User: One tyrosine on my target, a LuxR-family two-component transcriptional regulator from Treponema, touches both helices of my minibinder.

The target is: MQGVKILCVEDNLSLLENIQNMFKPYCTFFAACNGKDALEKIKEEIPDLIISDMVMPVMDGKAFFEICRRDEKLKTIPFLFLTGVQDSKLRRVSIKEGAVDYIFKPFSQTELLLKVYSILSLKVNVKKDFARTITDFINKTAEISSGSKLNSDLPFASAADSKENRICAYKKFGLSSREIEIAELLLKNQTNKQIAKELFIATSTVATHIQHIYEKFGVKSRSEWIQSVMSL

The starting binder is: DREEKERMMSEFLSNQDVKLKQLDEIYAEFEEMEESGEFDEEEREEFIEEFERILKRMFKEFIEFLEFEDEEQ

In silico complex, binder last:
């Protein structure tokens, strides 16, 4: 038997390479750039876990998932979806049949590792308490691993495409040029004081701009705002 | 051998529990320092690096355990 096999389906090569570097020391890692390419790779070797982006050219993650779920040999393979939508309400009420889970972009190495650990722990015939303990620990440590504390290091986000999409969305929400600059610094987990220093403006001015950003997004906190932005 | 498999499972779970407790302790200290506002960025990064180092060891041991179970089937 070969070791644990992970197939990652992601069209962003920088993100794919970062994920590969993270897991290659531990697992056999296979890469595909879309759902059609992934199906070809699976013919050669059936993976133990599939990490797949939701949005991809040619064949997106949902179409790929549905094809796998119709195949008797593939329907039990757990999926971890990479998505730009953060909806903790949906995750809590979703039934995870076939071991489906989601991780929201941007994410840290810690977040991805914990998610993969949790999913793979469900495949072993270990006591249910162990798998539950890992899952509870993930939820407990969300602030350590969440984007607000690690946003300045977003190695597992699509940097180029994600930034362009964010800027376009900021403009659609009506952010001014200065507000856009502040929004990007907020994603880097910078304090109002640090932002003020970098932009050469008063801290109170930064606070006013941040309040306007929140108002335009319809949110009341940095956490809510970050969640709104990551859903883009 | 059933007894060997049960011993290895018990040892694996015990080793994982020790590391989970270490992670809990790091997390508790991290939370305390966050609430006090006494963290600088370098100290925060050190806690995150320690947390990640232990988690990577847990994951490595877990993968090794999964590979051992596959060989015994």
């Amino acid at each position: 038997m070969q070791g644990v096999k992970i197939l990652c389906v992601e069209d962003n090569l920088s993100l794919l390479e970062n994920i590969q570097n993270m897991f290659k020391p531990y697992c056999t890692f296979f890469a595909a750039c879309n759902g059609k390419d992934a199906l070809e790779k699976i013919k050669e070797e059936i993976p133990d876990l599939i990490i797949s982006d939701m949005v991809m050219p040619v064949m997106d993650g949902k179409a790929f998932f549905e094809i796998c779920r119709r195949d008797e040999k593939l329907k039990t393979i757990p999926f971890l979806f990479l998505t730009g939508v953060q909806d903790s309400k949906l995750r809590r009420v979703s039934i995870k049949e076939g071991a489906v889970d989601y991780i929201f972009k941007p994410f840290s190495q810690t977040e991805l590792l914990l998610k993969v650990y949790s999913i793979l722990s469900l495949k072993v015939n270990v006591k249910k308490d162990f798998a539950r303990t890992i899952t509870d620990f993930i939820n407990k440590t969300a602030e350590i691993s969440s984007g607000s504390k690690l946003n300045s290091d977003l190695p597992f986000a699509s940097a180029a495409d994600s930034k362009e999409n964010r800027i376009c969305a900021y403009k659609k929400f009506g952010l001014s040029s200065r507000e856009i600059e502040i929004a990007e610094l907020l994603l880097k987990n910078q304090t109002n004081k640090q932002i003020a220093k970098e932009l050469f403006i008063a801290t109170s001015t930064v606070a006013t701009h941040i309040q306007h950003i929140y108002e335009k997004f319809g949110v009341k906190s940095r956490s809510e705002w970050i969640q709104s932005v990551m859903s883009l | 051998d059933r007894e060997e498999k049960e011993r290895m499972m018990s040892e694996f779970l015990s080793n994982q529990d020790v590391k989970l407790k270490q992670l809990d302790e790091i997390y508790a200290e991290f939370e305390e320092m966050e609430e006090s506002g006494e963290f600088d960025e370098e100290e925060r990064e050190e806690f995150i690096e320690e947390f990640e180092r232990i988690l990577k060891r847990m994951f490595k041991e877990f993968i090794e355990f999964l590979e051992f179970e596959d060989e015994e089937q």

What surrounds that tyrosine?

Expert: Target Tyr117 lies between a hydrophobic pocket holding the binder's second helix and a surface, including target Phe130 and Phe137, that meets its first. All structures and binding effects here are computed, not measured.

User: Call the best design so far the baseline. Do the second-helix mutations Glu41Asp and Ile63Val tighten or loosen the modelled complex?

Expert: Neither; it is about unchanged, so the baseline stays. Position 41 makes no lasting contact either way. The shorter Val63 keeps target Val4 but loses Tyr26 and Cys27, apparently at little cost.

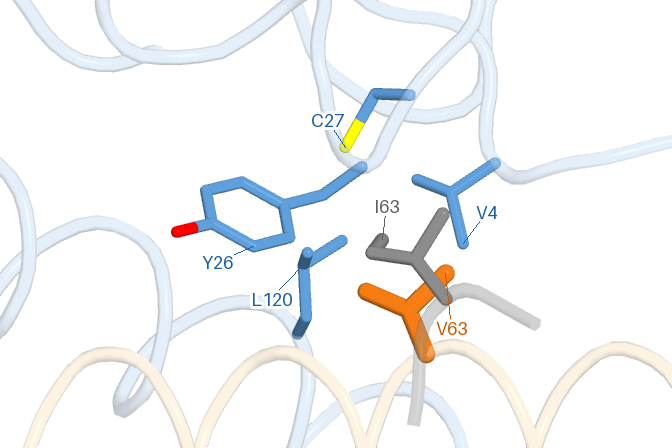
Ile63Val near target Val4, Tyr26 and Cys27, with the old side chain gray, the new orange and target residues blue. Here and below, any dashes link polar atoms that lie close in one sampled model; the text goes by what most predictions agree on, which may be fewer bonds.

User: Does a candidate with Met58Phe and Phe59Trp lose or gain predicted affinity?

Expert: It loses a great deal. In the baseline's second helix, Met58 rests on target Tyr117, while Phe59 fills the pocket formed by Phe23, Tyr26, Cys27, Leu113, Val116, Tyr117 and Leu120. Larger rings may not fit, but no reliable placement emerges to show that.

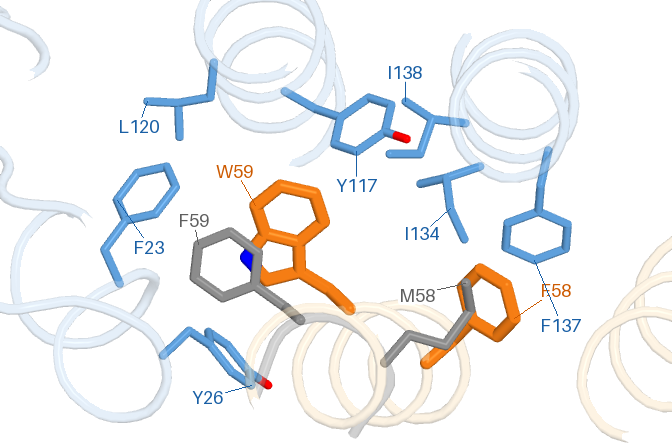
Phe59Trp and Met58Phe near target Phe23, Tyr26 and Tyr117.

User: Is the binder predicted to be worse after Met58Phe with Phe62Val?

Expert: Yes, far worse, and its position becomes uncertain. Binder Phe62 covers target Tyr117, Leu120, Ser121 and Val124. Valine may be too short for that, though Met58Phe could equally be responsible.

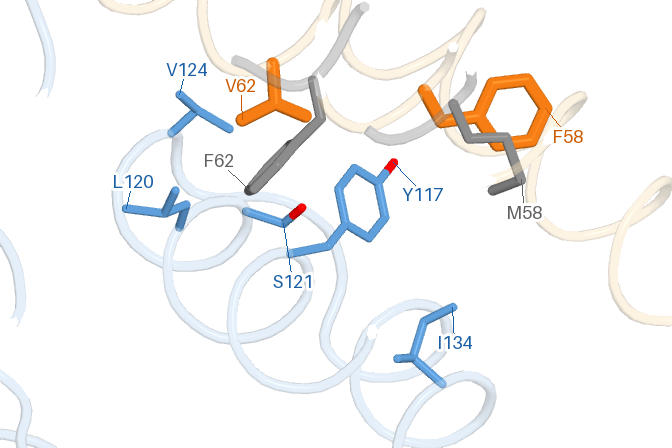
Phe62Val and Met58Phe near target Tyr117, Leu120 and Val124.

User: Which binds more tightly in the model, the baseline or a candidate with Leu20Val, Glu34Trp, Phe59Leu and Phe62Tyr?

Expert: The baseline, by far; the candidate has no convincing fit. On the first helix, Leu20 normally meets target Ile134 and Phe137, while Glu34 only grazes Lys149. Shrinking residues 20 and 59 probably weakens hydrophobic packing, but the mutations cannot be judged separately.

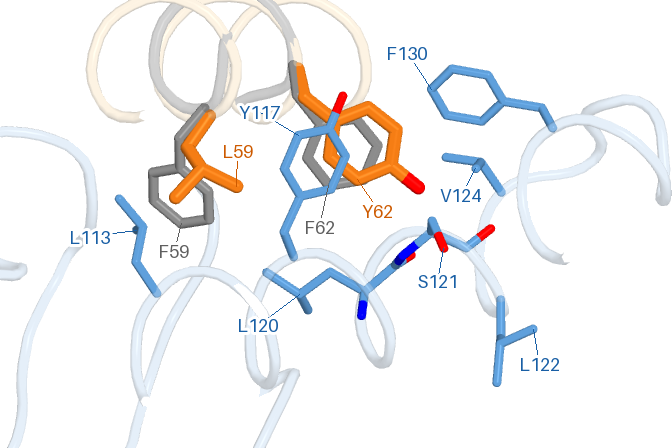
Phe59Leu and Phe62Tyr, overlaid on the earlier pose, near target Leu113, Tyr117 and Leu120.

User: Do Tyr27Val, Glu34Asn, Phe51Met and Leu55Met tighten or loosen the computed complex?

Expert: Neither, so they are dropped. Val27, on the first helix, gives up tyrosine's hydrogen bond to the target Lys140 backbone but touches Phe137 and Ile144. Asn34 makes no stable contact. On the second helix, Met51 loses the ring's packing against target Thr110 and Phe137, while Met55 now reaches both, perhaps compensating.

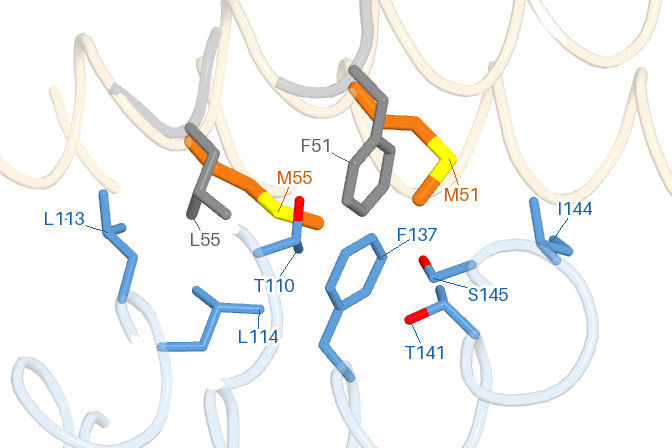
Leu55Met and Phe51Met near target Thr110, Leu114 and Phe137.

User: Is predicted affinity lost or gained with Ile48Tyr and Phe59Ile?

Expert: Much is lost, and the model cannot place the binder confidently. Ile48, on the second helix, originally touches target Leu150. Tyrosine may crowd that spot, or branched isoleucine may fill the pocket less well than Phe59's flat ring.

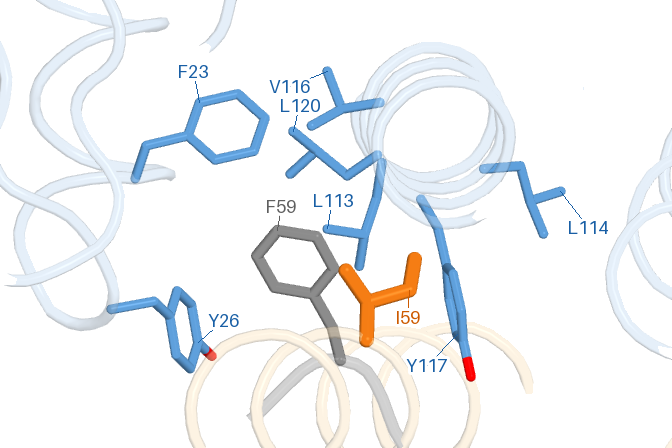
Phe59Ile, overlaid on the earlier pose, near target Phe23, Tyr26 and Leu113.

User: Is the modelled binder worse after Gln16Trp, Leu23Tyr, Glu41Gln and Lys60Trp?

Expert: Yes, much worse. In the baseline, Gln16 hydrogen-bonds to target Tyr117, Leu23 leans on Phe137 and Lys60 on Tyr26; Glu41 is free. Bulky aromatics at those contacts may obstruct docking, though no dependable structure confirms it.

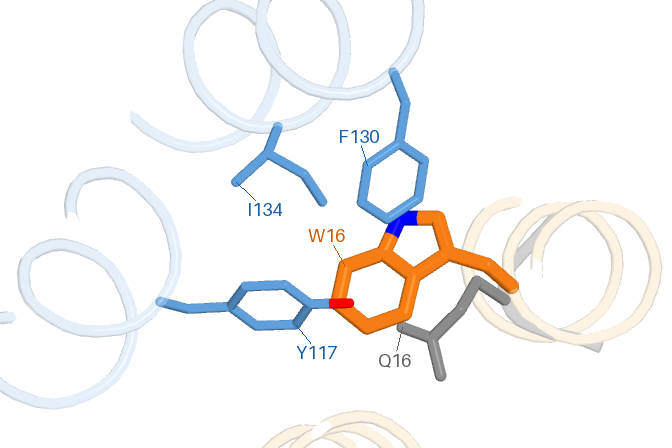
Gln16Trp, overlaid on the earlier pose, near target Tyr117 and Phe130.

User: Compare Gln16Asn plus Phe59Tyr with the baseline: which is predicted to hold tighter?

Expert: The baseline, by a wide margin. The candidate's docking is unresolved. Asparagine may fall short of target Tyr117, and tyrosine at 59 would push a hydroxyl into largely nonpolar surroundings.

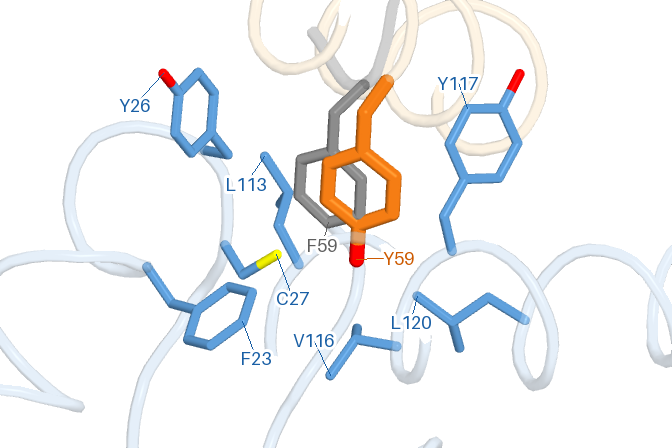
Phe59Tyr near target Phe23, Cys27 and Val116.

User: Do Met9Phe, Tyr27Met, Phe51Leu and Phe59Met tighten or loosen the modelled complex?

Expert: They loosen it greatly, leaving no trustworthy arrangement. Met9, early in the first helix, normally touches target Val126. The other mutations remove rings from the pocket and the Thr141 region, plausibly sacrificing broad, rigid packing surfaces.

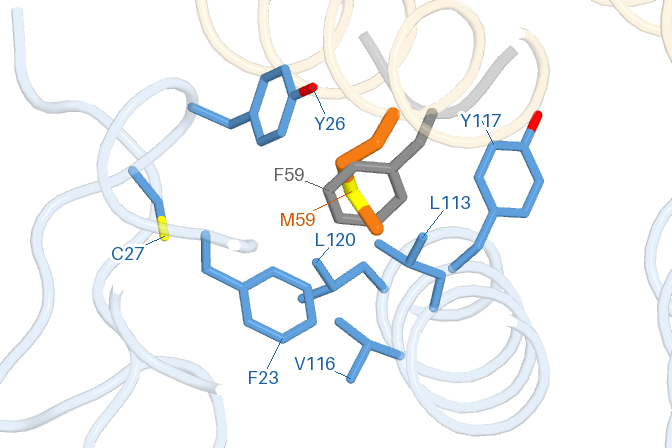
Phe59Met near target Phe23, Tyr26 and Leu120.

User: Does Glu52Arg with Phe59Met lose or gain computed affinity?

Expert: It loses heavily, again without a settled pose. Glu52, on the second helix, hydrogen-bonds to target Thr110, and arginine reverses its charge. Every Phe59 replacement so far accompanies a large loss, suggesting a demanding pocket, although none comes alone.

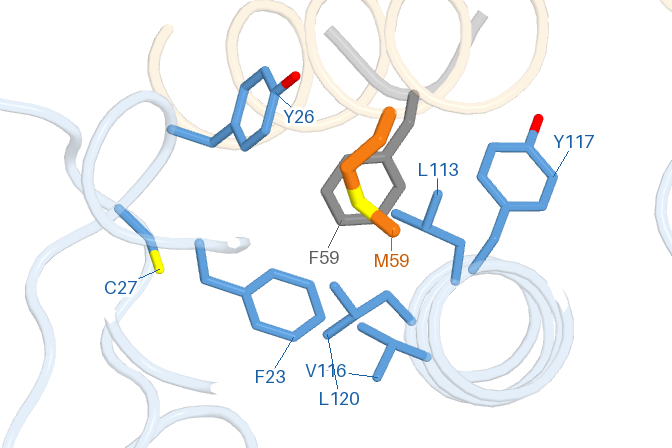
Phe59Met near target Leu113, Val116 and Tyr117.

User: Is the binder expected to be worse after Tyr27Phe and Phe65Tyr?

Expert: No, it is predicted to bind better, and becomes the baseline. Phe27 still lies against target Lys140, Thr141 and Ile144, so the lost hydrogen bond appears dispensable. Late in the second helix, Phe65 only brushed target Val126, whereas Tyr65 packs against both Val124 and Val126. Either mutation could supply the gain.

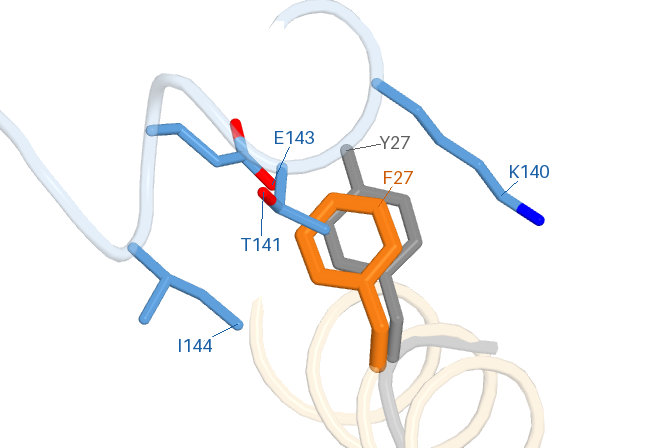
Tyr27Phe near target Lys140, Thr141 and Ile144.

User: Which is tighter in the model, this baseline or one adding Phe62Leu and Leu66Ile?

Expert: The candidate, which takes over as baseline. Leu62 keeps target Tyr117, Leu120 and Ser121 while releasing Val124 and Phe130. Ile66, a helical turn along, keeps target Val4 and trades Val124 for Leu120. Binder Phe59 regains contact with target Cys27, lost in the previous step, so the helix may seat better.

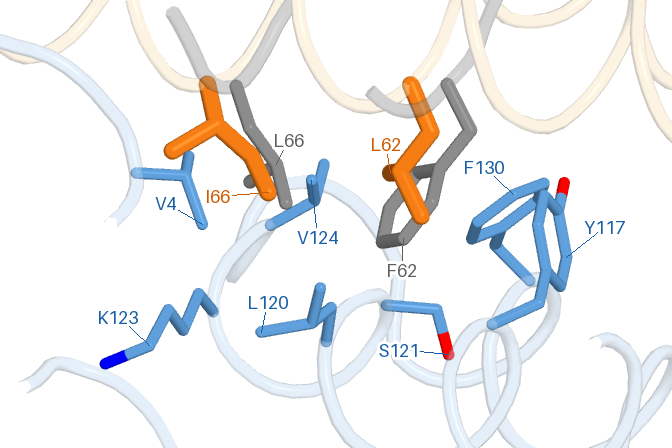
Phe62Leu and Leu66Ile near target Val4, Tyr117 and Leu120.

User: Do Phe30Tyr and Glu52Leu tighten or loosen the predicted complex?

Expert: Neither, and the baseline stands. Here neither ring at first-helix position 30 holds a steady contact. Leu52 replaces the hydrogen bond to target Thr110 with packing against Gln109 and Thr110, seemingly an even exchange.

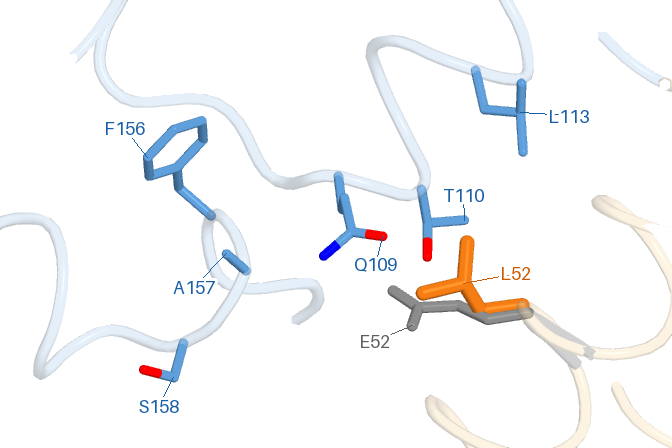
Glu52Leu near target Gln109 and Thr110.

User: Do Lys56Phe and Leu62Ala lose or gain modelled affinity?

Expert: They lose a lot. Second-helix Lys56 only skimmed the target, whereas Phe56 presses on its Met22, Tyr26, Gln109 and Leu113. But Ala62 retains only Tyr117, the binder shifts, and its Asp24 loses a salt bridge to target Lys140. The new ring may displace the helix, or alanine may leave a cavity.

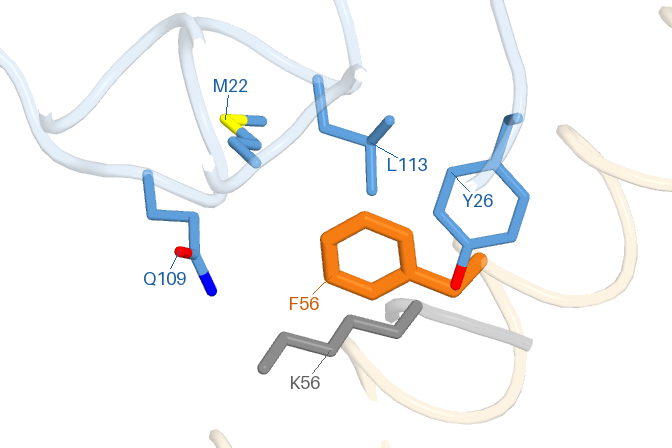
Lys56Phe near target Met22, Tyr26, Gln109 and Leu113.

User: Is predicted binding worse after Gln16Arg, Asp24Arg, Phe30Tyr and Glu31Asp, all on the first helix?

Expert: No, it is better, making this the baseline. Arg16 loses the hydrogen bond to target Tyr117 but stays on Phe130, and Arg24 stays on Phe137; arginine's long chain can lie along such rings. Asp31 leaves target Ile144 and takes over the Lys140 salt bridge from position 24, while Tyr30 now meets Ile144. No single mutation can be credited.

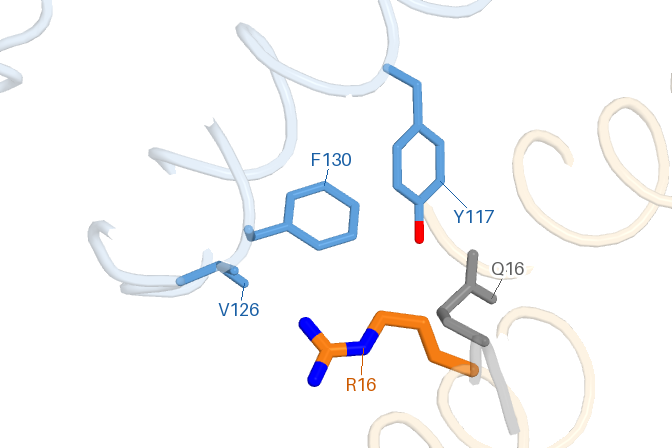
Gln16Arg near target Tyr117 and Phe130.

User: Compare Lys56Arg plus Met58Leu with that baseline: which is computed to bind more tightly?

Expert: The baseline; the candidate is worse. Arg56 grazes the same target residues as lysine, and Leu58 still touches Tyr117, so local contacts do not explain it. Elsewhere, binder Leu20, Arg44 and Ile48 lose contact with target Phe130, Gly147 and Thr141, respectively.

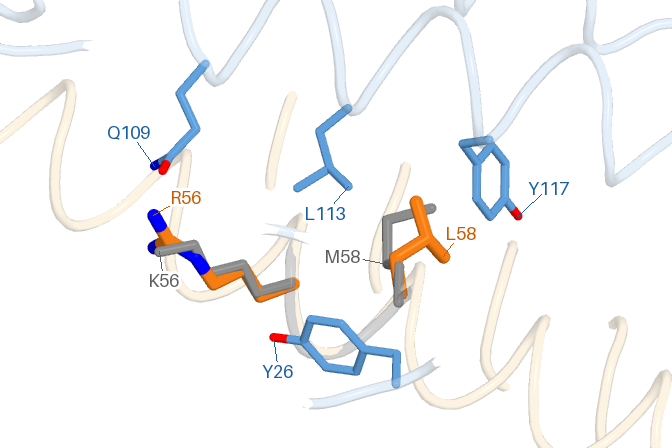
Lys56Arg and Met58Leu near target Tyr26, Gln109, Leu113 and Tyr117.

User: Which design comes out best overall?

Expert: The one carrying Gln16Arg, Asp24Arg, Tyr27Phe, Phe30Tyr, Glu31Asp, Phe62Leu, Phe65Tyr and Leu66Ile. It is predicted to bind far better than the start, with a confidently modelled interface.

Its sequence is: DREEKERMMSEFLSNRDVKLKQLREIFAEYDEMEESGEFDEEEREEFIEEFERILKRMFKELIEYIEFEDEEQ

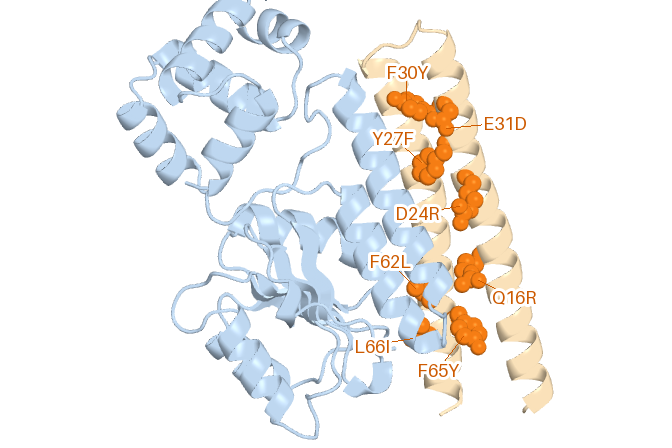
The final complex, with the target pale blue, the binder pale orange and side chains differing from the start as orange spheres.

User: What does this target want from a binder?

Expert: The predictions favor phenylalanine at binder position 59, in the pocket between target Phe23 and Tyr117, flanked by Met58 and medium hydrophobic side chains at 55, 62, 63 and 66, with Tyr65 against target Val124. They also favor nonpolar packing from binder Leu20, Leu23, Phe27 and Phe51 around target Phe137, and an acidic residue within reach of target Lys140. The side-chain hydrogen bonds from binder positions 16, 27 and 52 look replaceable.

They argue against replacing Phe59, shrinking position 62 to valine or alanine, or adding bulky rings at 16, 56 or 58, though each warning rests on mutations made in combination.